Substitutions in a minibinder against GldH

The target is the gliding motility lipoprotein GldH from Persicobacter.

Target sequence: MKRLKFCLLACMALAFFACDSGQVYEAMHKFEGQKWEDEDAPKFDFSIPDPGQEYNVACLIRNTLQYPKHNIYLTYTLEDSTGQVLDSQLLKKDLFDPVTGRPLGTGIGDIFDHEFMLKEHFKFPQRGGYRLKLQQFVRNEETSLPEIVAVGIRVSKSN

Starting minibinder sequence: MKFPDLTDEEIEQFTFEEMDEEFEEYVEEILERLKKSKNDIAVIKEFYEYREEYKEMKRRKKELKKQ

The two are predicted to dock like this:
């Protein structure tokens, strides 16, 4: 019984250390059929417990090897709980090397993950709720961006 | 820089490829402006307005092509 209780306590301690990695929030939005429609603007709601702390906000992108371009164009919009826009940007990010065509993300097989920093050492103005929205745009007659498995954000404490 | 008041005849003169090239040039201009901007929110609002006009112009061209 003591050895079983010790193993259960060790497992709980390991889970606690994993939860205390400085990460405040992480979520992914999976696209049906691996197609990101131009009208689909995933929304990520999170809370900031300490406005005196600095945070990093990252965009996460998961794509397949069959993604037909070397880059992706997207915007993010950061809002407070009242819907006021605090920050917004247009981004051009490489998913593949534009010269060699090699995937730039991390992964095994046909799926690659990317992490792009949106904000570093950022102070939120207040404790409370925030929303980050991601939106892509397609530059041709198409309305969907193919071979995007998921997008997301990660919010963590700055070191 | 906008597509605000093109006639149907003017829209018919553009190919879809020419429209996409114009939009891509505008996107690159916005990216350059954002590097120098002190009001990124306003620049992004202008970008979204232009994108909606671009989408509407393509919709009108598709409708004219069906005729």
């Amino acid at each position: 019984m003591k050895r079983l209780k010790f193993c259960l306590l060790a497992c709980m301690a390991l889970a606690f250390f994993a939860c205390d990695s400085g990460q405040v929030y992480e979520a992914m939005h999976k696209f049906e059929g691996q197609k990101w429609e131009d009208e689909d603007a995933p929304k990520f709601d999170f809370s900031i417990p300490d406005p005196g702390q600095e945070y990093n906000v990252a965009c996460l992108i998961r794509n397949t090897l069959q993604y037909p371009k070397h880059n992706i164009y997207l915007t993010y919009t950061l809002e407070d709980s009242t819907g006021q826009v605090l920050d917004s940007q247009l981004l051009k990010k490489d998913l593949f090397d534009p010269v060699t065509g090699r995937p730039l993300g991390t992964g095994i097989g046909d799926i690659f993950d990317h992490e792009f920093m949106l904000k570093e050492h950022f102070k939120f103005p207040q404790r409370g709720g925030y929303r980050l929205k991601l939106q892509q745009f397609v530059r041709n007659e198409e309305t969907s961006l193919p071979e995007i498995v998921a997008v997301g954000i990660r919010v963590s404490k700055s070191n | 820089m906008k597509f605000p008041d093109l006639t149907d005849e003017e829209i018919e003169q553009f190919t879809f490829e020419e429209m996409d090239e114009e939009f891509e040039e505008y996107v690159e201009e916005i990216l350059e402006r954002l590097k120098k901007s002190k009001n990124d929110i306003a620049v992004i609002k202008e970008f979204y307005e232009y994108r909606e006009e671009y989408k509407e112009m393509k919709r009108r061209k598709k409708e004219l092509k069906k005729q």

All structures and binding effects described here are computed predictions, not measurements.

1. The starting design is the first reference. If you try p.Phe23Leu in it, what do you anticipate for binding? Result: a large predicted decline. Phe23, in the binder's second helix, rests against target Phe137 and Arg139, whereas the leucine variant cannot be placed reliably on the target. Leucine is still hydrophobic, so the broad, flat ring is probably what suits these aromatic and guanidinium neighbours. Phe23 stays.

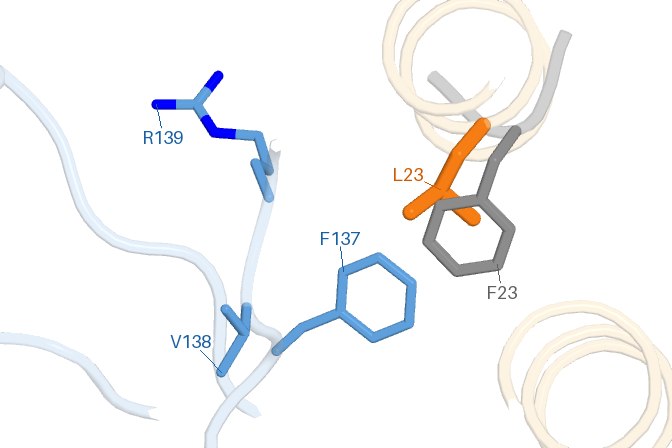
Binder p.Phe23Leu beside target Phe137, Val138 and Arg139, with the old side chain gray, the new one orange and target residues blue. Here and below, any dashes link polar atoms that lie close in one sampled model; the discussion ignores those that don't recur across predictions.

2. How would you summarise the binding consequence of p.Lys55Gln? Result: predicted binding is about the same. Lys55, in the binder's third helix, forms salt bridges with target Asp38 and Glu39. Neutral glutamine only grazes Asp38, while binder Lys58 gains a hydrogen bond to the backbone of target Glu142. That bond may compensate, or the bridges may be worth little in competition with water. The reference keeps Lys55.

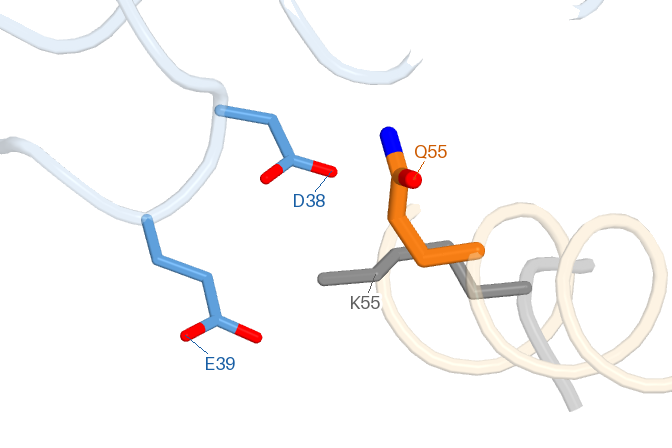
Binder p.Lys55Gln with target Asp38 and Glu39.

3. How would you describe the impact of p.Phe16Trp + p.Asp20Tyr + p.Val27Thr + p.Leu31Ser on binding? Result: strongly negative, by prediction. In the reference, binder Phe16 and Asp20 meet the target loop from Arg139 to Glu141, Val27 meets target Tyr73, and Leu31 lies against target Leu90 and Lys92. The variant has no dependable bound arrangement. Added bulk at the loop or added polarity over the strands could be responsible, and none of the substitutions is kept.

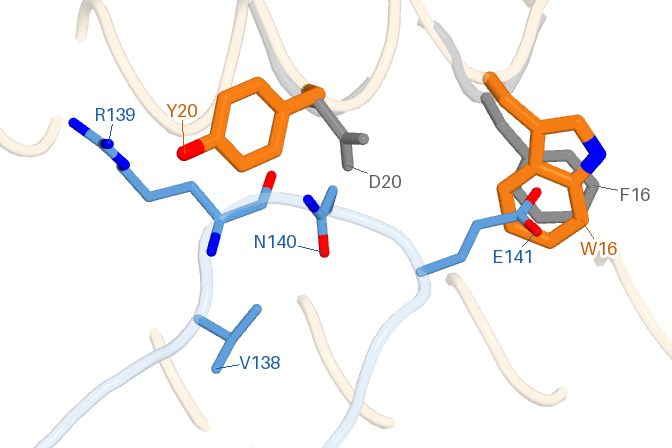
Binder p.Asp20Tyr and p.Phe16Trp, overlaid on the reference pose, with target Val138 to Glu141.

4. What would you expect from p.Leu31Ile? Result: a steep decline in predicted binding. Binder Leu31 lies against target Leu90 and Lys92, but with isoleucine the binder's position becomes uncertain. Since these side chains are isomers, shape is the likely cause: isoleucine branches closer to the backbone, which may spoil the fit or strain the helix. Leu31 stays.

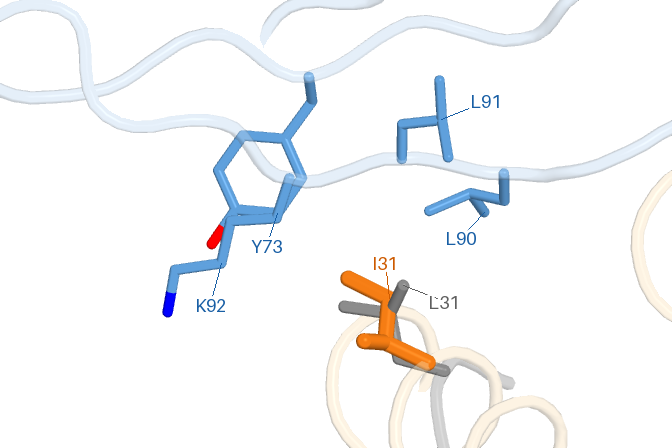
Binder p.Leu31Ile with target Tyr73, Leu90, Leu91 and Lys92.

5. What is the binding consequence of p.Val27Tyr + p.Glu28Trp + p.Tyr54Gln + p.Lys58Tyr? Result: greatly reduced binding is predicted. Binder Val27 touches target Tyr73, and binder Glu28 hydrogen-bonds to that tyrosine and pairs with target Lys92. Binder Tyr54 skims target Arg139 and Asn140, while Lys58 bonds to the Asn140 backbone and touches target Glu141. No trustworthy complex emerges for the variant. Large rings may crowd the surface around Tyr73, though no single substitution can be blamed. The reference stands.

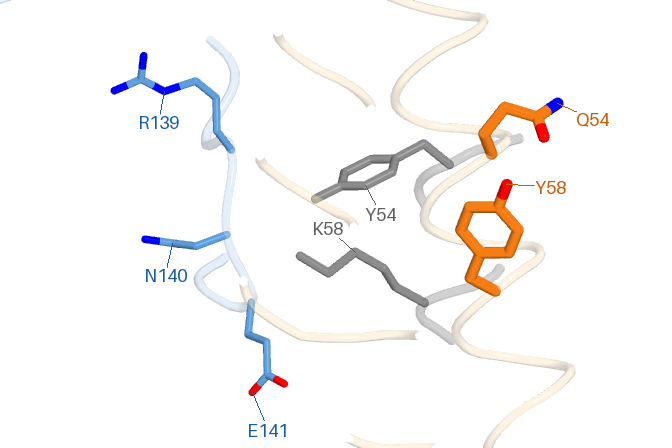
Binder p.Lys58Tyr and p.Tyr54Gln, overlaid on the reference pose, with target Arg139, Asn140 and Glu141.

6. What impact does p.Phe16Val have on binding? Result: negative, according to the prediction. Both phenylalanine and valine at binder position 16 contact target Glu141, so the contacts alone do not explain the decline. Valine may cover less of the loop, and it is generally less comfortable in a helix. The substitution is dropped.

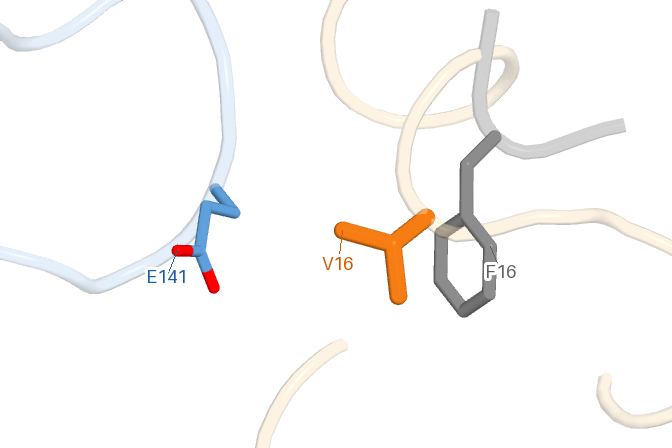
Binder p.Phe16Val with target Glu141.

7. If you try p.Phe16Lys + p.Ile41Asn + p.Arg51Gly + p.Tyr54Ser, what do you anticipate? Result: a large decline in predicted binding. Binder Phe16 and Ile41 touch target Glu141 and Val85, respectively. Binder Arg51 pairs with target Asp38 and leans on Phe137, while binder Tyr54 brushes the nearby loop. The variant finds no convincing placement. Stripping away so much packing surface, and putting flexible glycine in a helix, could each contribute. The reference is unchanged.

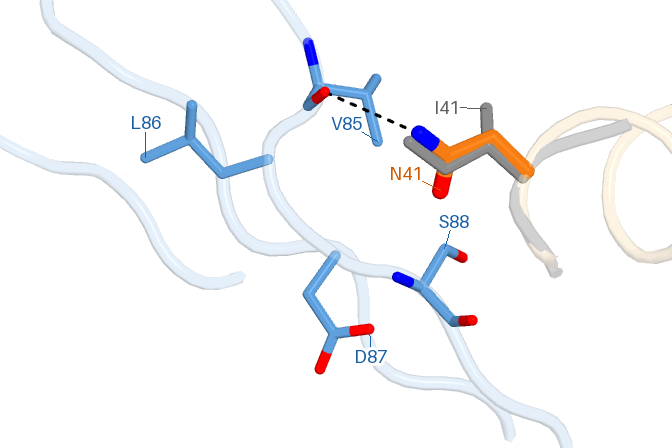
Binder p.Ile41Asn with target Val85 to Ser88.

8. How would you sum up p.Phe23Leu + p.Leu31Arg + p.Ile41Val + p.Lys58Arg? Result: much weaker predicted binding. In the reference, Phe23 meets target Phe137 and Arg139, Leu31 meets target Leu90 and Lys92, Ile41 meets target Val85, and Lys58 meets target Asn140 and Glu141. The variant's contacts cannot be assigned with confidence. Because p.Phe23Leu is very damaging alone, this outcome says little about the other substitutions. None is carried forward.

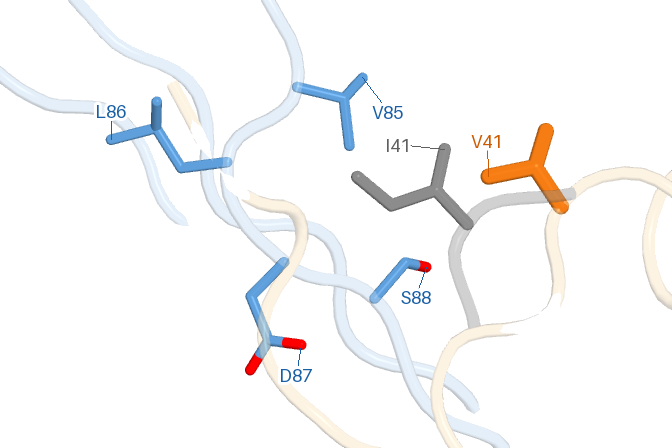
Binder p.Ile41Val, overlaid on the reference pose, with target Val85 to Ser88.

9. How would you describe the impact of p.Phe16Tyr + p.Glu28Val + p.Ile41Asn + p.Ile44Ser? Result: sharply negative for modelled binding. Binder Ile44 lies along the target strand from Ser88 to Leu90, with Ile41 beside target Val85. Binder Glu28 engages target Tyr73 and Lys92, and Phe16 touches target Glu141. How the variant would sit is unresolved. Replacing the isoleucines with polar residues plausibly weakens packing, but the lost charge at position 28 may also matter. The reference stands.

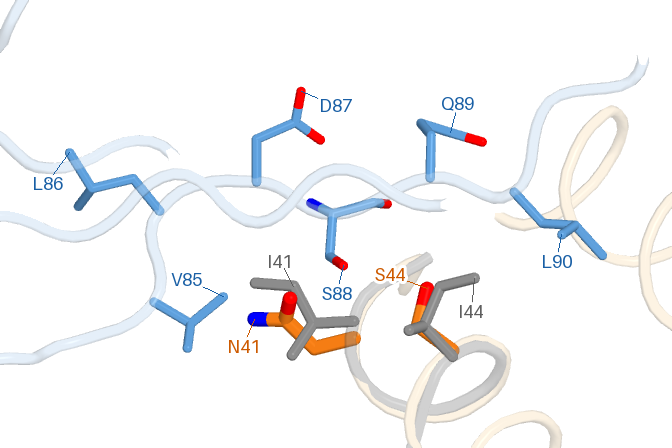
Binder p.Ile41Asn and p.Ile44Ser, overlaid on the reference pose, with target Val85 to Leu90.

10. What outcome do you anticipate for p.Phe47Pro? Result: a severe decline in predicted binding. Binder Phe47 covers target Thr75, Leu90 and Phe137, while the proline variant has no reliable bound position. Proline removes the aromatic surface and lacks the backbone amide hydrogen that a helix needs, so it probably disturbs both the interface and the third helix. It is not kept.

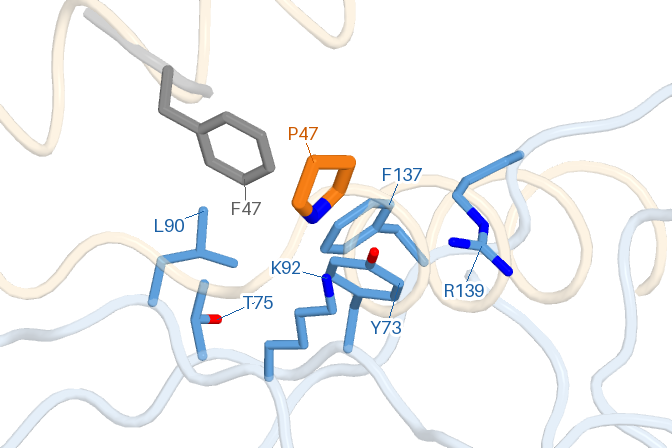
Binder p.Phe47Pro, overlaid on the reference pose, with target Tyr73, Thr75, Leu90 and Phe137.

11. How would you summarise the binding consequence of p.Val27Ala? Result: greatly enhanced binding is predicted. Alanine still touches target Tyr73, and binder Phe23 now reaches that ring too. Binder Asp20 gains salt bridges with target Lys69 and Arg139 while giving up its packing against Asn140. The hydrogen bonds from binder Glu28 to target Tyr73 and from binder Tyr48 to target Gln135 disappear. A small, helix-friendly residue seems to let the second helix settle more snugly, outweighing those losses. This variant becomes the reference.

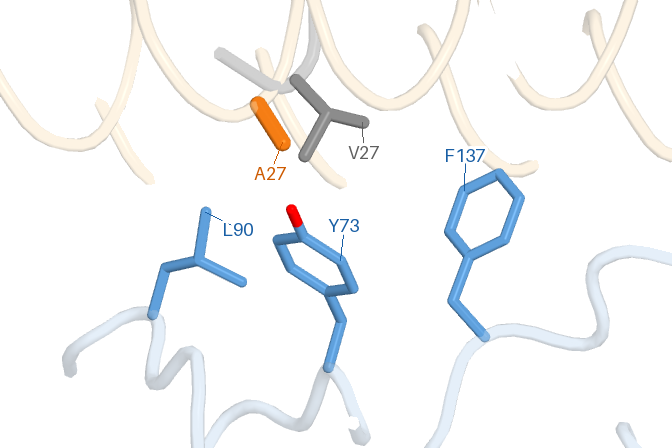
Binder p.Val27Ala with target Tyr73, Leu90 and Phe137.

12. What impact does p.Phe16Trp + p.Leu34Gln + p.Phe47Tyr + p.Tyr48Phe have? Result: positive for predicted binding. Binder Trp16 keeps phenylalanine's contacts with target Asn140 and Glu141 and adds a hydrogen bond to Glu141. Binder Gln34 touches target Leu90, as leucine does, but also bonds to its backbone and reaches Gln89. Binder Tyr47 stays on target Thr75 and Leu90 but leaves Phe137. Binder Phe48 remains against target Thr75 and Gln135, without tyrosine's hydrogen bond to Thr75. Elsewhere, binder Leu31 reaches target Leu91, Lys58 bonds to the backbone of target Val138, and Arg51 loses contact with target Gln135. Binder Asp40 loses its bond to target Gln89 and its proximity to the like-charged Asp87. New hydrogen bonds and eased repulsion may explain the gain, but no substitution can be credited individually. All four join Ala27 in the new reference.

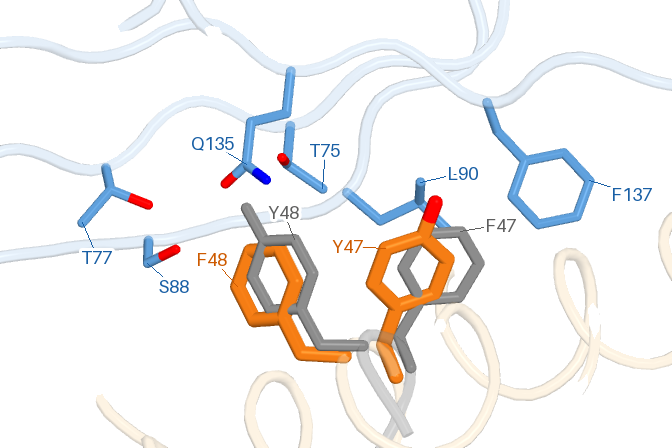
Binder p.Tyr48Phe and p.Phe47Tyr with target Thr75, Leu90, Gln135 and Phe137.

13. If you try p.Ile44Leu, what do you expect? Result: a decline in predicted binding. Binder Ile44 contacts target Ser88, Gln89 and Leu90, whereas leucine no longer reaches Leu90. A new hydrogen bond from binder Tyr54 to the backbone of target Arg139 apparently does not compensate. Isoleucine's branching seems better placed for hydrophobic contact here, the opposite of the preference at position 31. Ile44 stays.

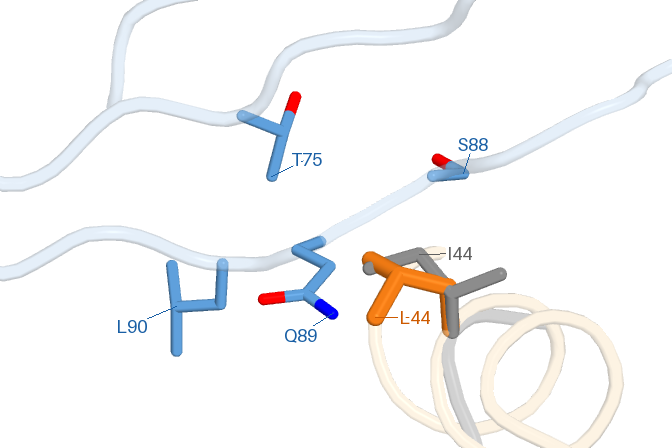
Binder p.Ile44Leu with target Thr75, Ser88, Gln89 and Leu90.

14. What is the binding consequence of the reversal p.Ala27Val? Result: greatly reduced binding is predicted. Either residue touches target Tyr73, but with valine, binder Trp16 loses its hydrogen bond to target Glu141. A change that far along the helix suggests that the extra bulk shifts how the whole helix sits. Alanine is thus favored in both backgrounds, and the reference keeps it.

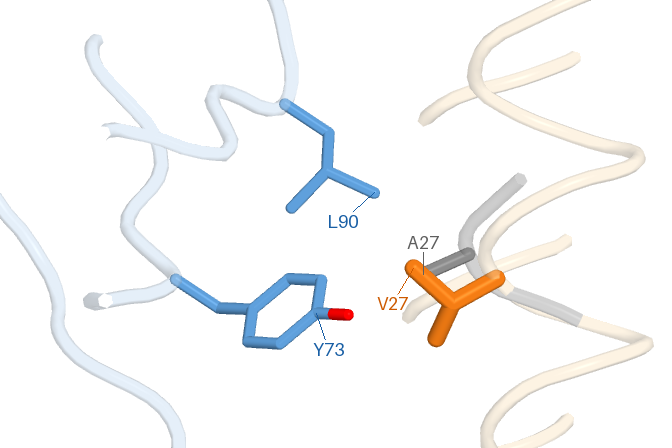
Binder p.Ala27Val with target Tyr73 and Leu90.

15. How would you describe the impact of p.Asp20Asn + p.Phe23Ile + p.Phe48Arg + p.Lys62Gln? Result: strongly negative for computed binding. Binder Asn20 loses aspartate's salt bridge to target Lys69 and its hold on Asn140, bonding instead to the Arg139 backbone. Binder Ile23 retains target Phe137 but misses Tyr73 and Arg139. Binder Arg48 trades packing against target Thr75 and Gln135 for hydrogen bonds to Thr77 and Ser88. Binder Gln62 keeps lysine's bond to the backbone of target Glu141, without the packing. Binder Trp16, Tyr54 and Lys58 also lose loop contacts, and Asp40 again nears target Asp87, although Glu28 gains contacts with target Tyr73 and Lys92. Lost aromatic coverage and charge pairing probably outweigh the new bonds. The reference stands.

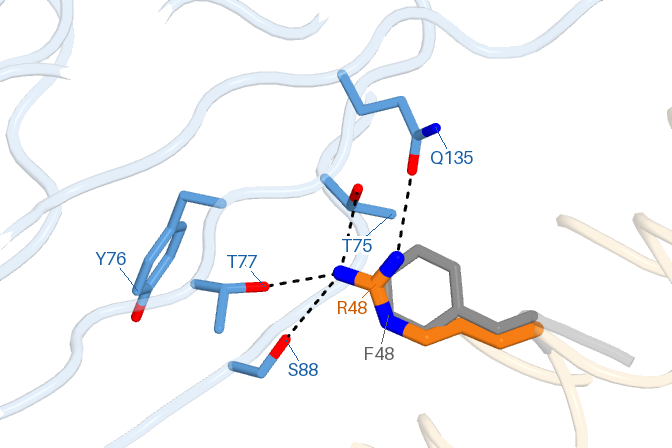
Binder p.Phe48Arg with target Thr75, Thr77, Ser88 and Gln135.

16. What do you anticipate from p.Gln34Phe + p.Tyr54Leu + p.Lys55Val + p.Lys62Arg? Result: a large decline in predicted binding. In the reference, Gln34 bonds to the backbone of target Leu90, Tyr54 rests on target Phe137, Lys55 pairs with target Glu39, and Lys62 bonds to the backbone of target Glu141. The variant cannot be positioned with any certainty. A phenylalanine side chain cannot supply glutamine's hydrogen bond, but that is only one possible cause. Nothing is carried forward.

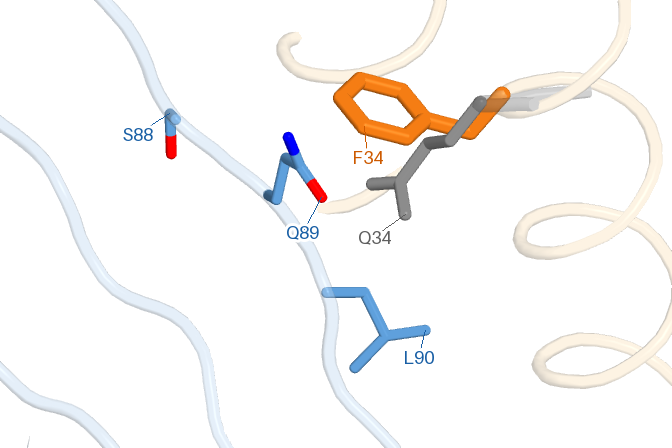
Binder p.Gln34Phe with target Ser88, Gln89 and Leu90.

17. How would you sum up p.Glu28Asp? Result: predicted binding is essentially unaltered. The shorter aspartate preserves the salt bridge from binder position 28 to target Lys92, perhaps because the flexible lysine can adjust to either length. The reference keeps Glu28.

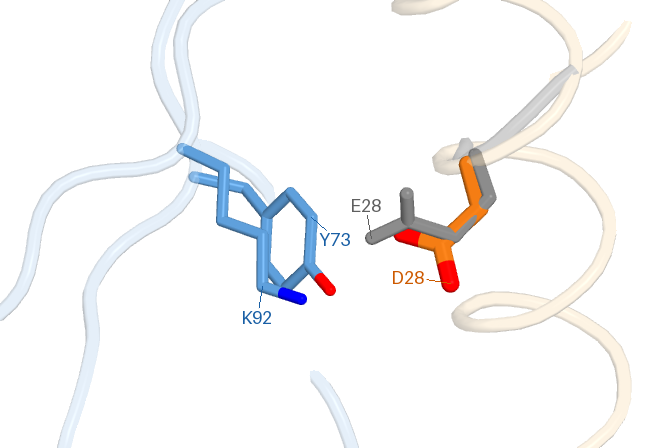
Binder p.Glu28Asp with target Tyr73 and Lys92.

The best design overall is variant 12, which carries p.Phe16Trp + p.Val27Ala + p.Leu34Gln + p.Phe47Tyr + p.Tyr48Phe. It is predicted to bind far better than the starting design, and its interface is modelled with confidence.

Final minibinder sequence: MKFPDLTDEEIEQFTWEEMDEEFEEYAEEILERQKKSKNDIAVIKEYFEYREEYKEMKRRKKELKKQ

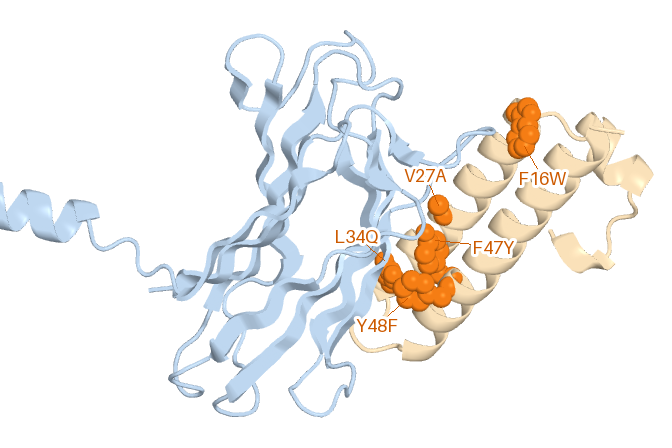
The whole final complex, with the target pale blue, the binder pale orange and side chains that differ from the start as orange spheres.

Against GldH, the predictions favor two helices fitted closely over the target strands bearing Tyr73, Thr75 and Leu90, and over neighbouring Phe137. The clearest preferences in the binder come from single substitutions: small alanine at 27, aromatic phenylalanine at 23, leucine at 31, isoleucine at 44, and a large ring rather than valine at 16. Trp16, hydrogen-bonding Gln34 and the aromatic pair Tyr47 and Phe48 are favored as a group.

Around this core, the best model places binder Asp20, Glu24 and Glu28 opposite target Lys69, Arg139 and Lys92, while binder Arg51, Lys58 and Lys62 bond to the target's backbone. Most of these pairings are not tested individually, though position 28 accepts either acid and the nearby Lys55 can give way to glutamine in the starting design. The predictions argue against extra bulk at 27, aliphatic replacements at 23, proline at 47, and assuming that leucine and isoleucine are interchangeable beside target Leu90.